The target is a DUF4878 domain-containing protein from Actinomycetota.

Target sequence: MRRKPTALALAVALAAAFAACGESDQEQAREVAQDYVEASNEGDFEAVCELYSQQFIEELGVGDCAAFVEENSSGAESELELVDVRAREDVATADIDIVSEGGGPIRVGLRMELNDADEWEIVSLQ

Starting nanobody, numbered sequentially along the chain: QVQLVESGGGSVQAGGSLRLSCVASGDTFRINIMGWFRQAPGKEREGVAALSKIDGSTYYADSVKGRFTVSLDNAKNTVYLQMNSLKPEDTALYYCAATLFWGPVNIKPSNFSYWGQGTQVTVSA

This is the structural model for those sequences.
């Protein structure tokens, strides 16, 4: 399975071959969506913001992305659940349920696109 | 990449009504919350009402609850503010604004990414 290495994974990759196109685009997009859900639920809003494209951050027009996301999150009484991810060519969408006590889930979405480095980035919330 | 244009402002006597419109154009599929703000001379801009396009929820400032109603026509990309029982203290420049984020509906100006140019509402005693 092929992954772009992190700094630490780069050091490990000197000892191991990278998997060729092992993960499908769907699996790679799903991993980004899952990372978003996990980071959001853990309150790691710096990690959330690292998944956004730079253009999306600029469009939000905020000075501190992590502070903005924290202020606008649903809070501790709700949780995100990843429902489905569909990738086609260089575009992917993820369906996410916002689950809270006392109400049915609210379905929202992530739109993701491949950047020039073949990494999936979140480019809009739907 | 989103443009917002307000209309429907004007002068009215206390107790009267006005309906503001805000037409969104451009990448409107990315808009998740639309809201109305106002600024009177010498005062800070304050939130009036907002509506989530995601779940239809609304939020109103206490000063306008029961008098103002925000609504949306998705087919026209237009949000409305129906203002009834107007008072002189409602006199202000009214702005339409939009967020790109899906969080809870709110009227915090710092959470809104796009702004219109404003339409004047003047309420005479």
């Amino acid at each position: 399975m092929r992954r772009k290495p992190t700094a630490l994974a780069l050091a490990v990759a000197l000892a191991a071959a990278f998997a060729a196109c092992g993960e499908s685009d769907q699996e790679q997009a799903r991993e980004v969506a899952q990372d978003y859900v996990e980071a959001s639920n853990e309150g790691d809003f710096e990690a959330v913001c690292e998944l956004y494209s730079q253009q999306f951050i600029e469009e939000l027009g905020v000075g501190d992305c992590a502070a903005f996301v924290e202020e606008n999150s649903s809070g501790a009484e709700s949780e995100l659940e990843l429902v489905d991810v569909r990738a086609r060519e260089d575009v992917a969408t993820a369906d996410i349920d916002i689950v809270s006590e006392g109400g049915g889930p609210i379905r929202v979405g992530l739109r993701m696109e491949l950047n020039d480095a073949d990494e999936w980035e979140i480019v809009s919330l739907q | 990449q989103v443009q917002l244009v307000e209309s429907g402002g004007g002068s009215v006597q206390a107790g009267g009504s006005l309906r503001l419109s805000c037409v969104a154009s451009g990448d409107t599929f990315r808009i998740n919350i639309m809201g109305w703000f106002r600024q009177a001379p010498g005062k800070e801009r304050e939130g009036v009402a907002a509506l989530s396009k995601i779940d239809g929820s609304t939020y109103y400032a206490d000063s306008v609850k029961g008098r103002f109603t925000v609504s949306l026509d998705n087919a026209k990309n237009t949000v409305y503010l129906q203002m009834n029982s107007l008072k002189p203290e409602d006199t202000a420049l009214y702005y339409c604004a939009a967020t790109l984020f899906w969080g809870p509906v709110n009227i915090k100006p710092s959470n809104f990414s796009y702004w219109g140019q404003g339409t004047q509402v003047t309420v005479s005693a």

All structures and binding effects described here are computed predictions, not measurements.

## Mutant 1: Thr99Ser

The binder's Thr99, in CDR3, makes no lasting contact with the target. Would Thr99Ser hurt the binder's grip?

Prediction: No, it would improve it, and this mutant becomes the working design. Ser99 makes no lasting contact either. Elsewhere, binder Phe29 settles against target Gln126, while binder Ser113 loses its hydrogen bond to the backbone of target Leu60. The benefit is probably indirect.

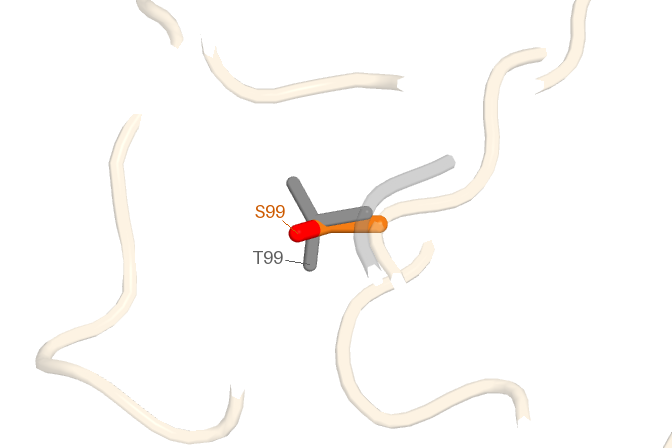
Thr99Ser, with the old side chain gray and the new one orange; target residues, blue in close-ups, are too distant to appear here. Only one of the repeated predictions is pictured each time, with dashes for its possible hydrogen bonds; a bond that most other predictions lack is treated as absent in the text.

## Mutant 2: Phe101Val/Trp102Ile

In CDR3, Phe101 rests against target Phe68, Val69, Asn72 and Leu125, and Trp102 against target Tyr36, Val108, Gly109, Leu110 and Leu125. Should Phe101Val/Trp102Ile go into the affinity-maturation round?

Prediction: No; it seems to undermine binding severely. The binder cannot be placed reliably, so its new contacts are unknown. Shrinking both aromatic residues may leave this largely hydrophobic surface poorly covered.

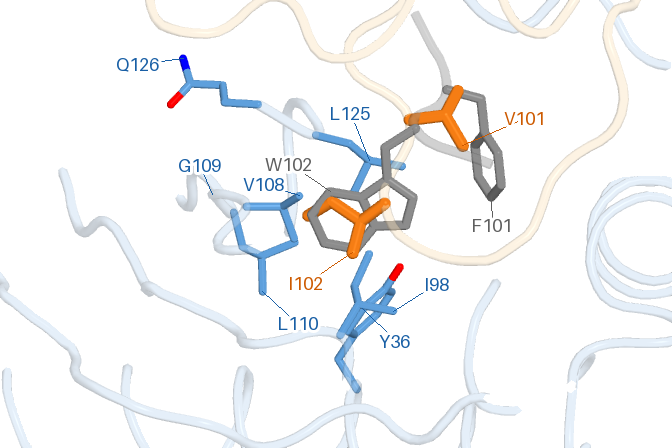
Phe101Val/Trp102Ile, with target residues including Tyr36, Val108, Leu110 and Leu125.

## Mutant 3: Gly103His

Gly103 in CDR3 only brushes target Asn72. Could Gly103His give the binder a tighter hold?

Prediction: No, a looser hold. His103 merely grazes target Asn72, Ser74 and Ile98, while binder Phe29 and Arg30 lose their packing against target Gln126 and Ser124, respectively. The loop may need glycine's small size or backbone freedom.

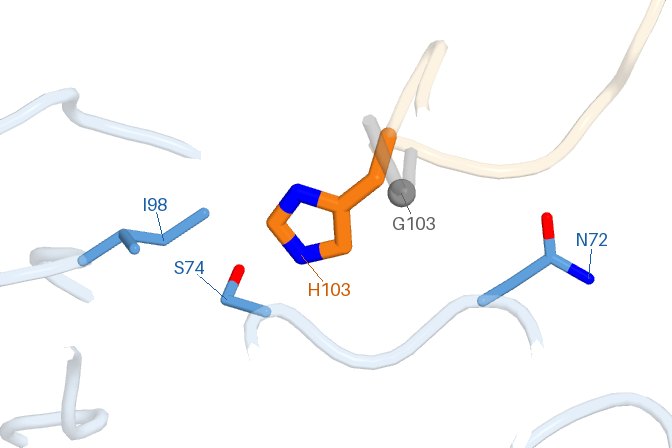
Gly103His, with target Asn72, Ser74 and Ile98.

## Mutant 4: Asn106Asp

Asn106 in CDR3 makes only glancing contact with target Asn72. Would Asn106Asp hurt the binder's grip?

Prediction: Yes, it would weaken binding. Asp106 keeps that faint contact, but binder Phe29 leaves target Gln126. An added negative charge may be unwelcome near a helix bearing target Glu71, though the contacts do not establish this.

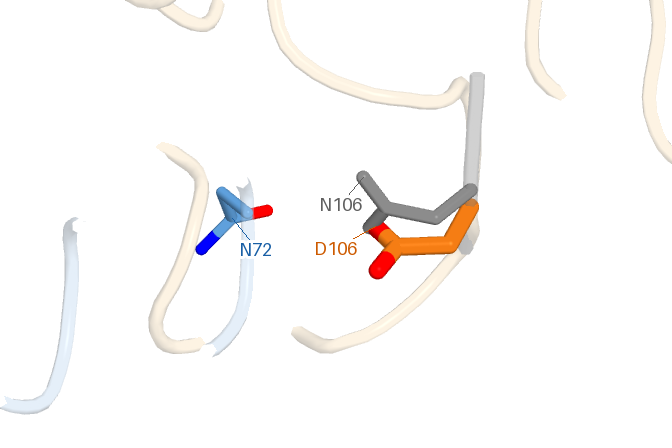
Asn106Asp, with target Asn72.

## Mutant 5: Pro104Gly

In the working design, Pro104 of CDR3 lightly touches target Asn72 and Ser73. Does Pro104Gly belong in the affinity-maturation round?

Prediction: No; it seems to undermine binding greatly. Gly104 brushes only Asn72, and binder Phe29 and Arg30 lose their packing against target Gln126 and Ser124. Proline restricts the backbone, so it probably holds a loop shape that flexible glycine cannot maintain.

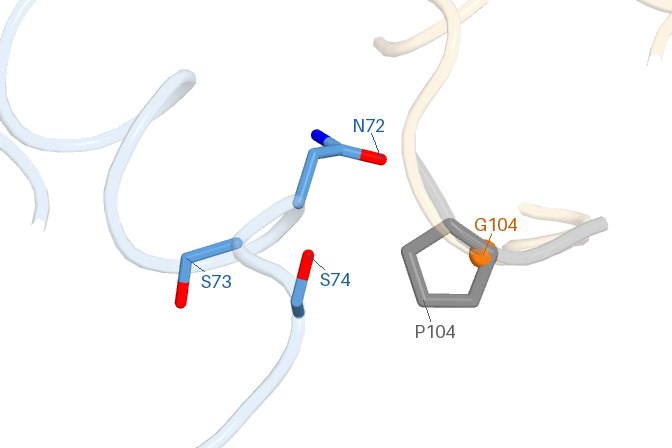
Pro104Gly, with target Asn72, Ser73 and Ser74.

## Mutant 6: Asp55Glu/Lys108Asn

Asp55 in CDR2 grazes target Ile106, and Lys108 in CDR3 forms a salt bridge with target Glu71. Could Asp55Glu/Lys108Asn tighten the hold?

Prediction: No, the hold should be far looser. Glu55 rests against Ile106, and Asn108 hydrogen-bonds to Glu71. Binder Ser113 regains its bond to the target's Leu60 backbone, but binder Phe29 and Leu100 lose contact with target Gln126 and Phe56. Losing the charge pair is a plausible cause, although either mutation could be responsible.

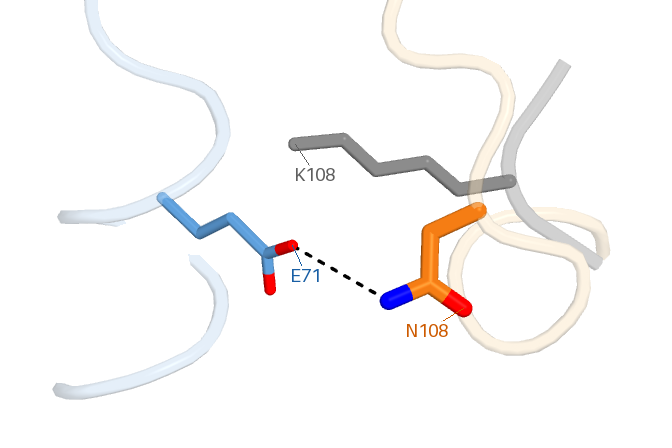
Lys108Asn, with target Glu71.

## Mutant 7: Leu100Phe/Ser110Asp

In CDR3, Leu100 lies against target Phe56 and Glu59, while Ser110 skims target Val62 and Phe68. Would Leu100Phe/Ser110Asp hurt the grip?

Prediction: Yes, it would weaken binding sharply, and no dependable bound arrangement emerges. Phenylalanine may be too bulky for leucine's place, or aspartate may sit badly beside hydrophobic side chains.

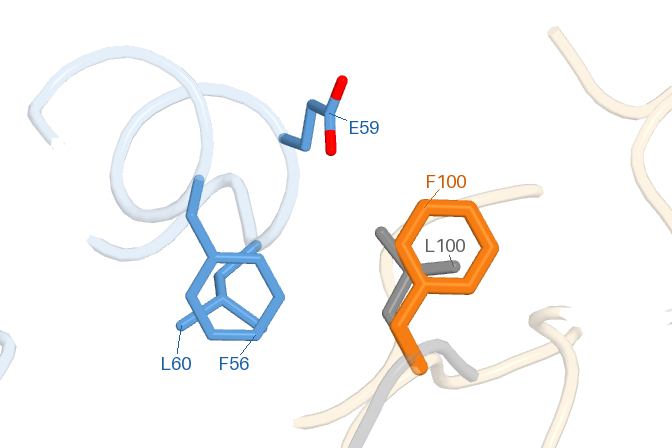
Leu100Phe, with target Phe56, Glu59 and Leu60.

## Mutant 8: Phe101Val/Phe112Tyr

Binder Phe101 contacts target Phe68, Val69, Asn72 and Leu125, whereas Phe112, also in CDR3, has no consistent target partner. Should Phe101Val/Phe112Tyr go into the affinity-maturation round?

Prediction: Yes; it seems to boost binding, and both mutations join Thr99Ser in the working design. Val101 keeps all the old partners except Val69, and Tyr112 acquires none, so the contacts do not explain the gain. Position 101 can evidently do without a ring here, which suggests that losing Trp102 is the main problem in mutant 2.

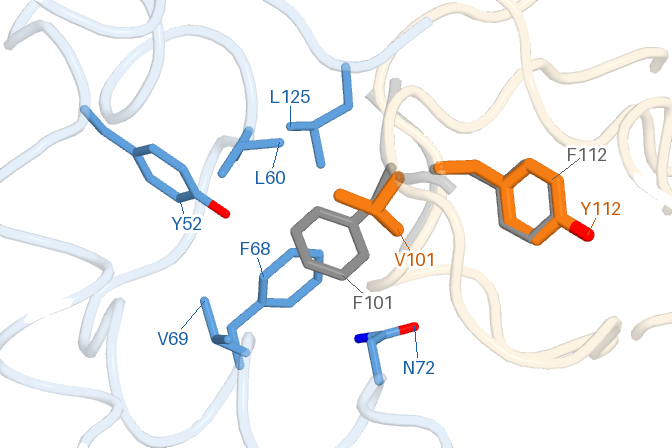
Phe101Val/Phe112Tyr, with target residues including Phe68, Val69, Asn72 and Leu125.

## Mutant 9: Asp55Pro/Tyr114Asn

Binder Asp55 now rests against target Ile106, and Tyr114 in CDR3 both leans on and hydrogen-bonds to target Glu59. Could Asp55Pro/Tyr114Asn give a tighter hold?

Prediction: No, a much looser one, with the binder's position left uncertain. Proline may distort CDR2, and asparagine may be too short to reach Glu59.

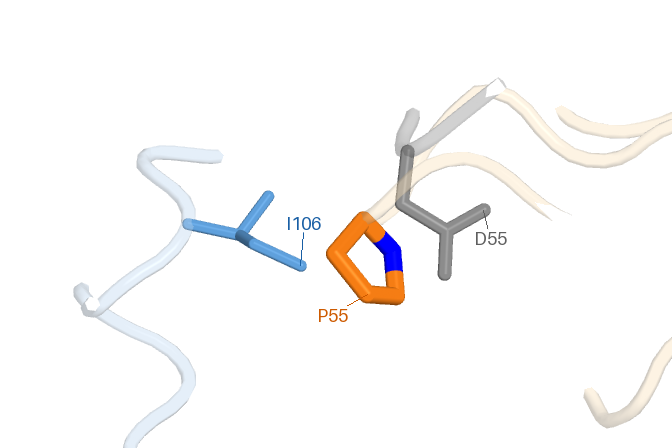
Asp55Pro, overlaid on the working design's pose, with target Ile106.

## Mutant 10: Asn111Tyr

Asn111 in CDR3 sits against target Phe68 and hydrogen-bonds to target Asn72. Would Asn111Tyr hurt the binder's grip?

Prediction: Yes, it would weaken binding. Tyr111 lies along the target helix at Phe68, Glu71 and Asn72, but the hydrogen bond is gone. In this working design, broader packing apparently does not make up for that loss.

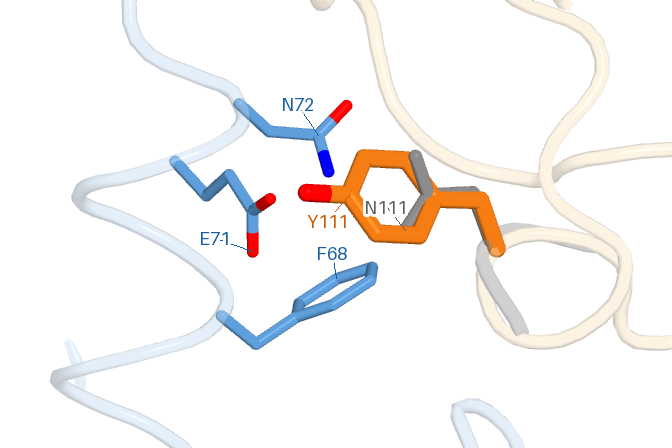
Asn111Tyr, with target Phe68, Glu71 and Asn72.

## Mutant 11: Asn111Phe/Ser113Lys

Binder Asn111 engages target Phe68 and Asn72, while Ser113 in CDR3 hydrogen-bonds to the backbone of target Glu59. Should Asn111Phe/Ser113Lys enter the affinity-maturation round?

Prediction: No; it seems to undermine binding badly, and the complex is too uncertain for contacts to be assigned. A phenylalanine side chain cannot replace asparagine's hydrogen bond, and lysine may be too long for serine's place beside the target backbone.

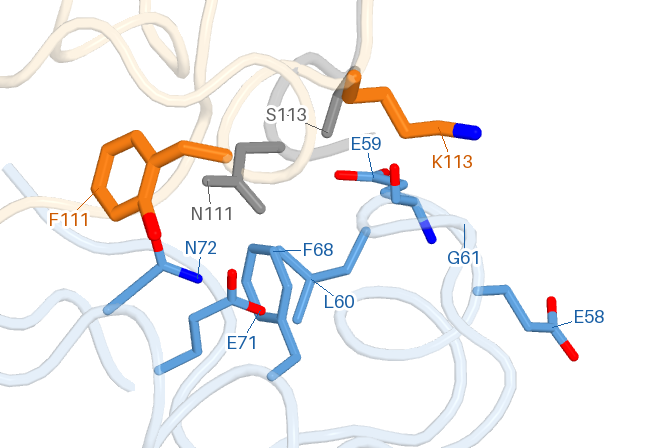
Asn111Phe/Ser113Lys, with target residues including Glu59, Leu60, Phe68 and Asn72.

## Mutant 12: Arg30Tyr

Arg30 in CDR1 forms a salt bridge with target Glu59, hydrogen-bonds to the backbone of target Val123 and lies against target Ser124. Could Arg30Tyr tighten the hold?

Prediction: No, the hold should be far looser, and the binder has no reliable placement. Arginine links a target helix and strand through its charge and hydrogen-bond donors, a role that neutral tyrosine probably cannot fill.

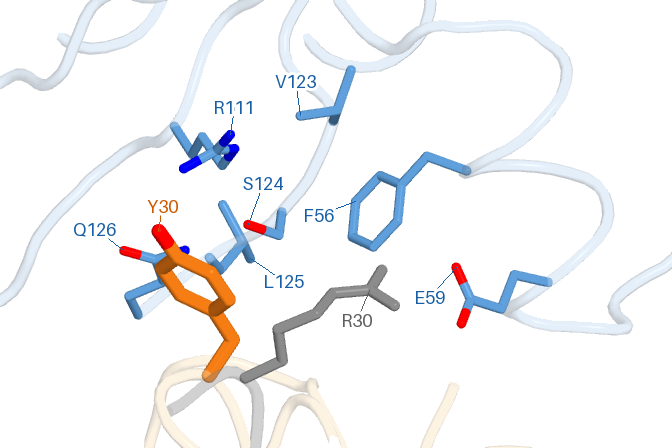
Arg30Tyr, overlaid on the working design's pose, with target residues including Glu59, Val123 and Ser124.

## Mutant 13: Asn32Lys/Asp55Ile

Asn32 in CDR1 hydrogen-bonds to the backbone of target Leu125, and binder Asp55 contacts target Ile106. Would Asn32Lys/Asp55Ile hurt the grip?

Prediction: Yes, it would weaken binding greatly, leaving no trustworthy picture of the interface. Isoleucine looks like a natural neighbor for Ile106, but it could disturb CDR2, and lysine may forfeit the bond to Leu125. The two effects cannot be separated.

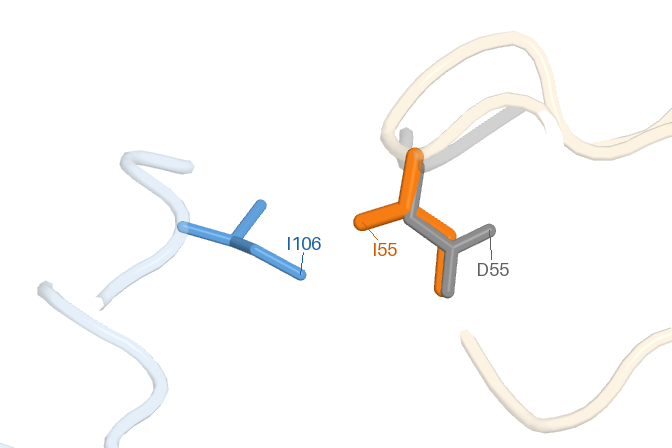
Asp55Ile, overlaid on the working design's pose, with target Ile106.

## Mutant 14: Asp55Glu/Tyr114Phe

Binder Asp55 touches target Ile106, while binder Tyr114 meets target Glu59 through packing and a hydrogen bond. Is Asp55Glu/Tyr114Phe worth taking into affinity maturation?

Prediction: No; it seems to undermine binding severely. Glu55 stays against Ile106, but Phe114 loses its hold on the target. Binder Arg30 loses its bond to target Val123, and binder Pro104 leaves target Asn72. In return, binder Asn111 gains packing against Asn72, and binder Ser113 bonds to the target's Leu60 backbone. The missing tyrosine hydroxyl is a likely cause, although Asp55Glu, shared with mutant 6, is also suspect.

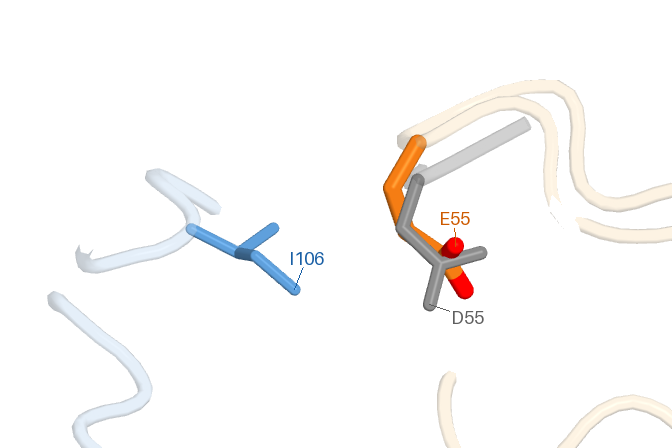
Asp55Glu, with target Ile106.

## Mutant 15: Ile33Gly/Asn111Tyr

Ile33 in CDR1 has no lasting target contact, while binder Asn111 rests on target Phe68 and hydrogen-bonds to target Asn72. Could Ile33Gly/Asn111Tyr give the binder a tighter hold?

Prediction: Yes, a tighter hold, and both mutations enter the working design. Tyr111 lies against Asn72, which loses its packing with binder Val101 and Pro104 but gains a hydrogen bond from binder Lys108. Binder Ser113 adds a bond to the target's Leu60 backbone. Since Asn111Tyr alone is unfavorable in mutant 10, Ile33Gly makes the difference, perhaps by giving CDR3 room to resettle. Its effect without Tyr111 is unknown.

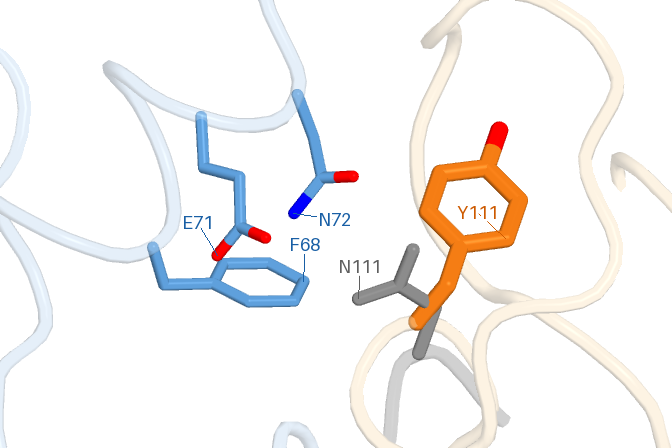
Asn111Tyr, with target Phe68, Glu71 and Asn72.

## What the target wants from a binder

The best design is mutant 15, carrying Ile33Gly/Thr99Ser/Phe101Val/Asn111Tyr/Phe112Tyr. It is predicted to bind far better than the starting nanobody, with a confidently modelled interface.

Final sequence: QVQLVESGGGSVQAGGSLRLSCVASGDTFRINGMGWFRQAPGKEREGVAALSKIDGSTYYADSVKGRFTVSLDNAKNTVYLQMNSLKPEDTALYYCAASLVWGPVNIKPSYYSYWGQGTQVTVSA

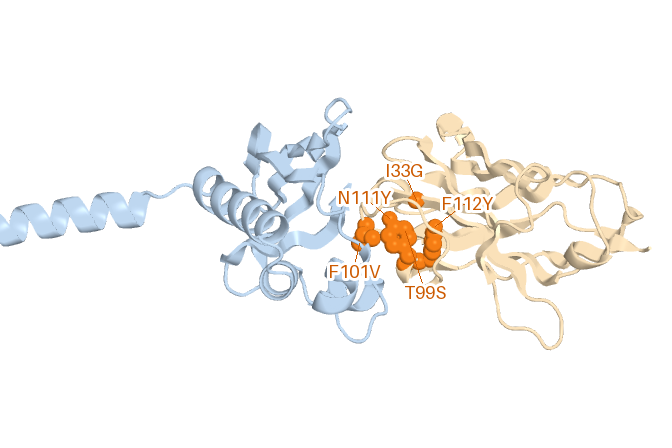
The final complex, with the target pale blue, the binder pale orange and side chains that differ from the start as orange spheres.

The predictions favor a hydrophobic center in CDR3: a large aromatic Trp102 against target Tyr36, Val108, Leu110 and Leu125, an aliphatic Leu100 against target Phe56, and a nonpolar residue at 101, where valine suffices, against target Phe68 and Leu125. Ile54 in CDR2 extends this packing to target Ile106 and Val108.

Around that center, they favor positive charges at binder Arg30 and Lys108, paired with target Glu59 and Glu71. Binder Tyr114 supplies a hydrogen bond to Glu59, and the binder's small polar Asn32 and Ser113 bond to the target backbone. Of these polar positions, only Arg30 is tested alone.

Loop shape also appears to matter. The predictions favor keeping binder Gly103 and Pro104, and every improvement includes a mutation at a position without lasting target contact. They argue against an aspartate at binder position 106, against Tyr111 without Gly33, and against giving up Trp102 or the salt bridges. Replacing binder Asp55 also looks risky, though it is only ever changed alongside another residue.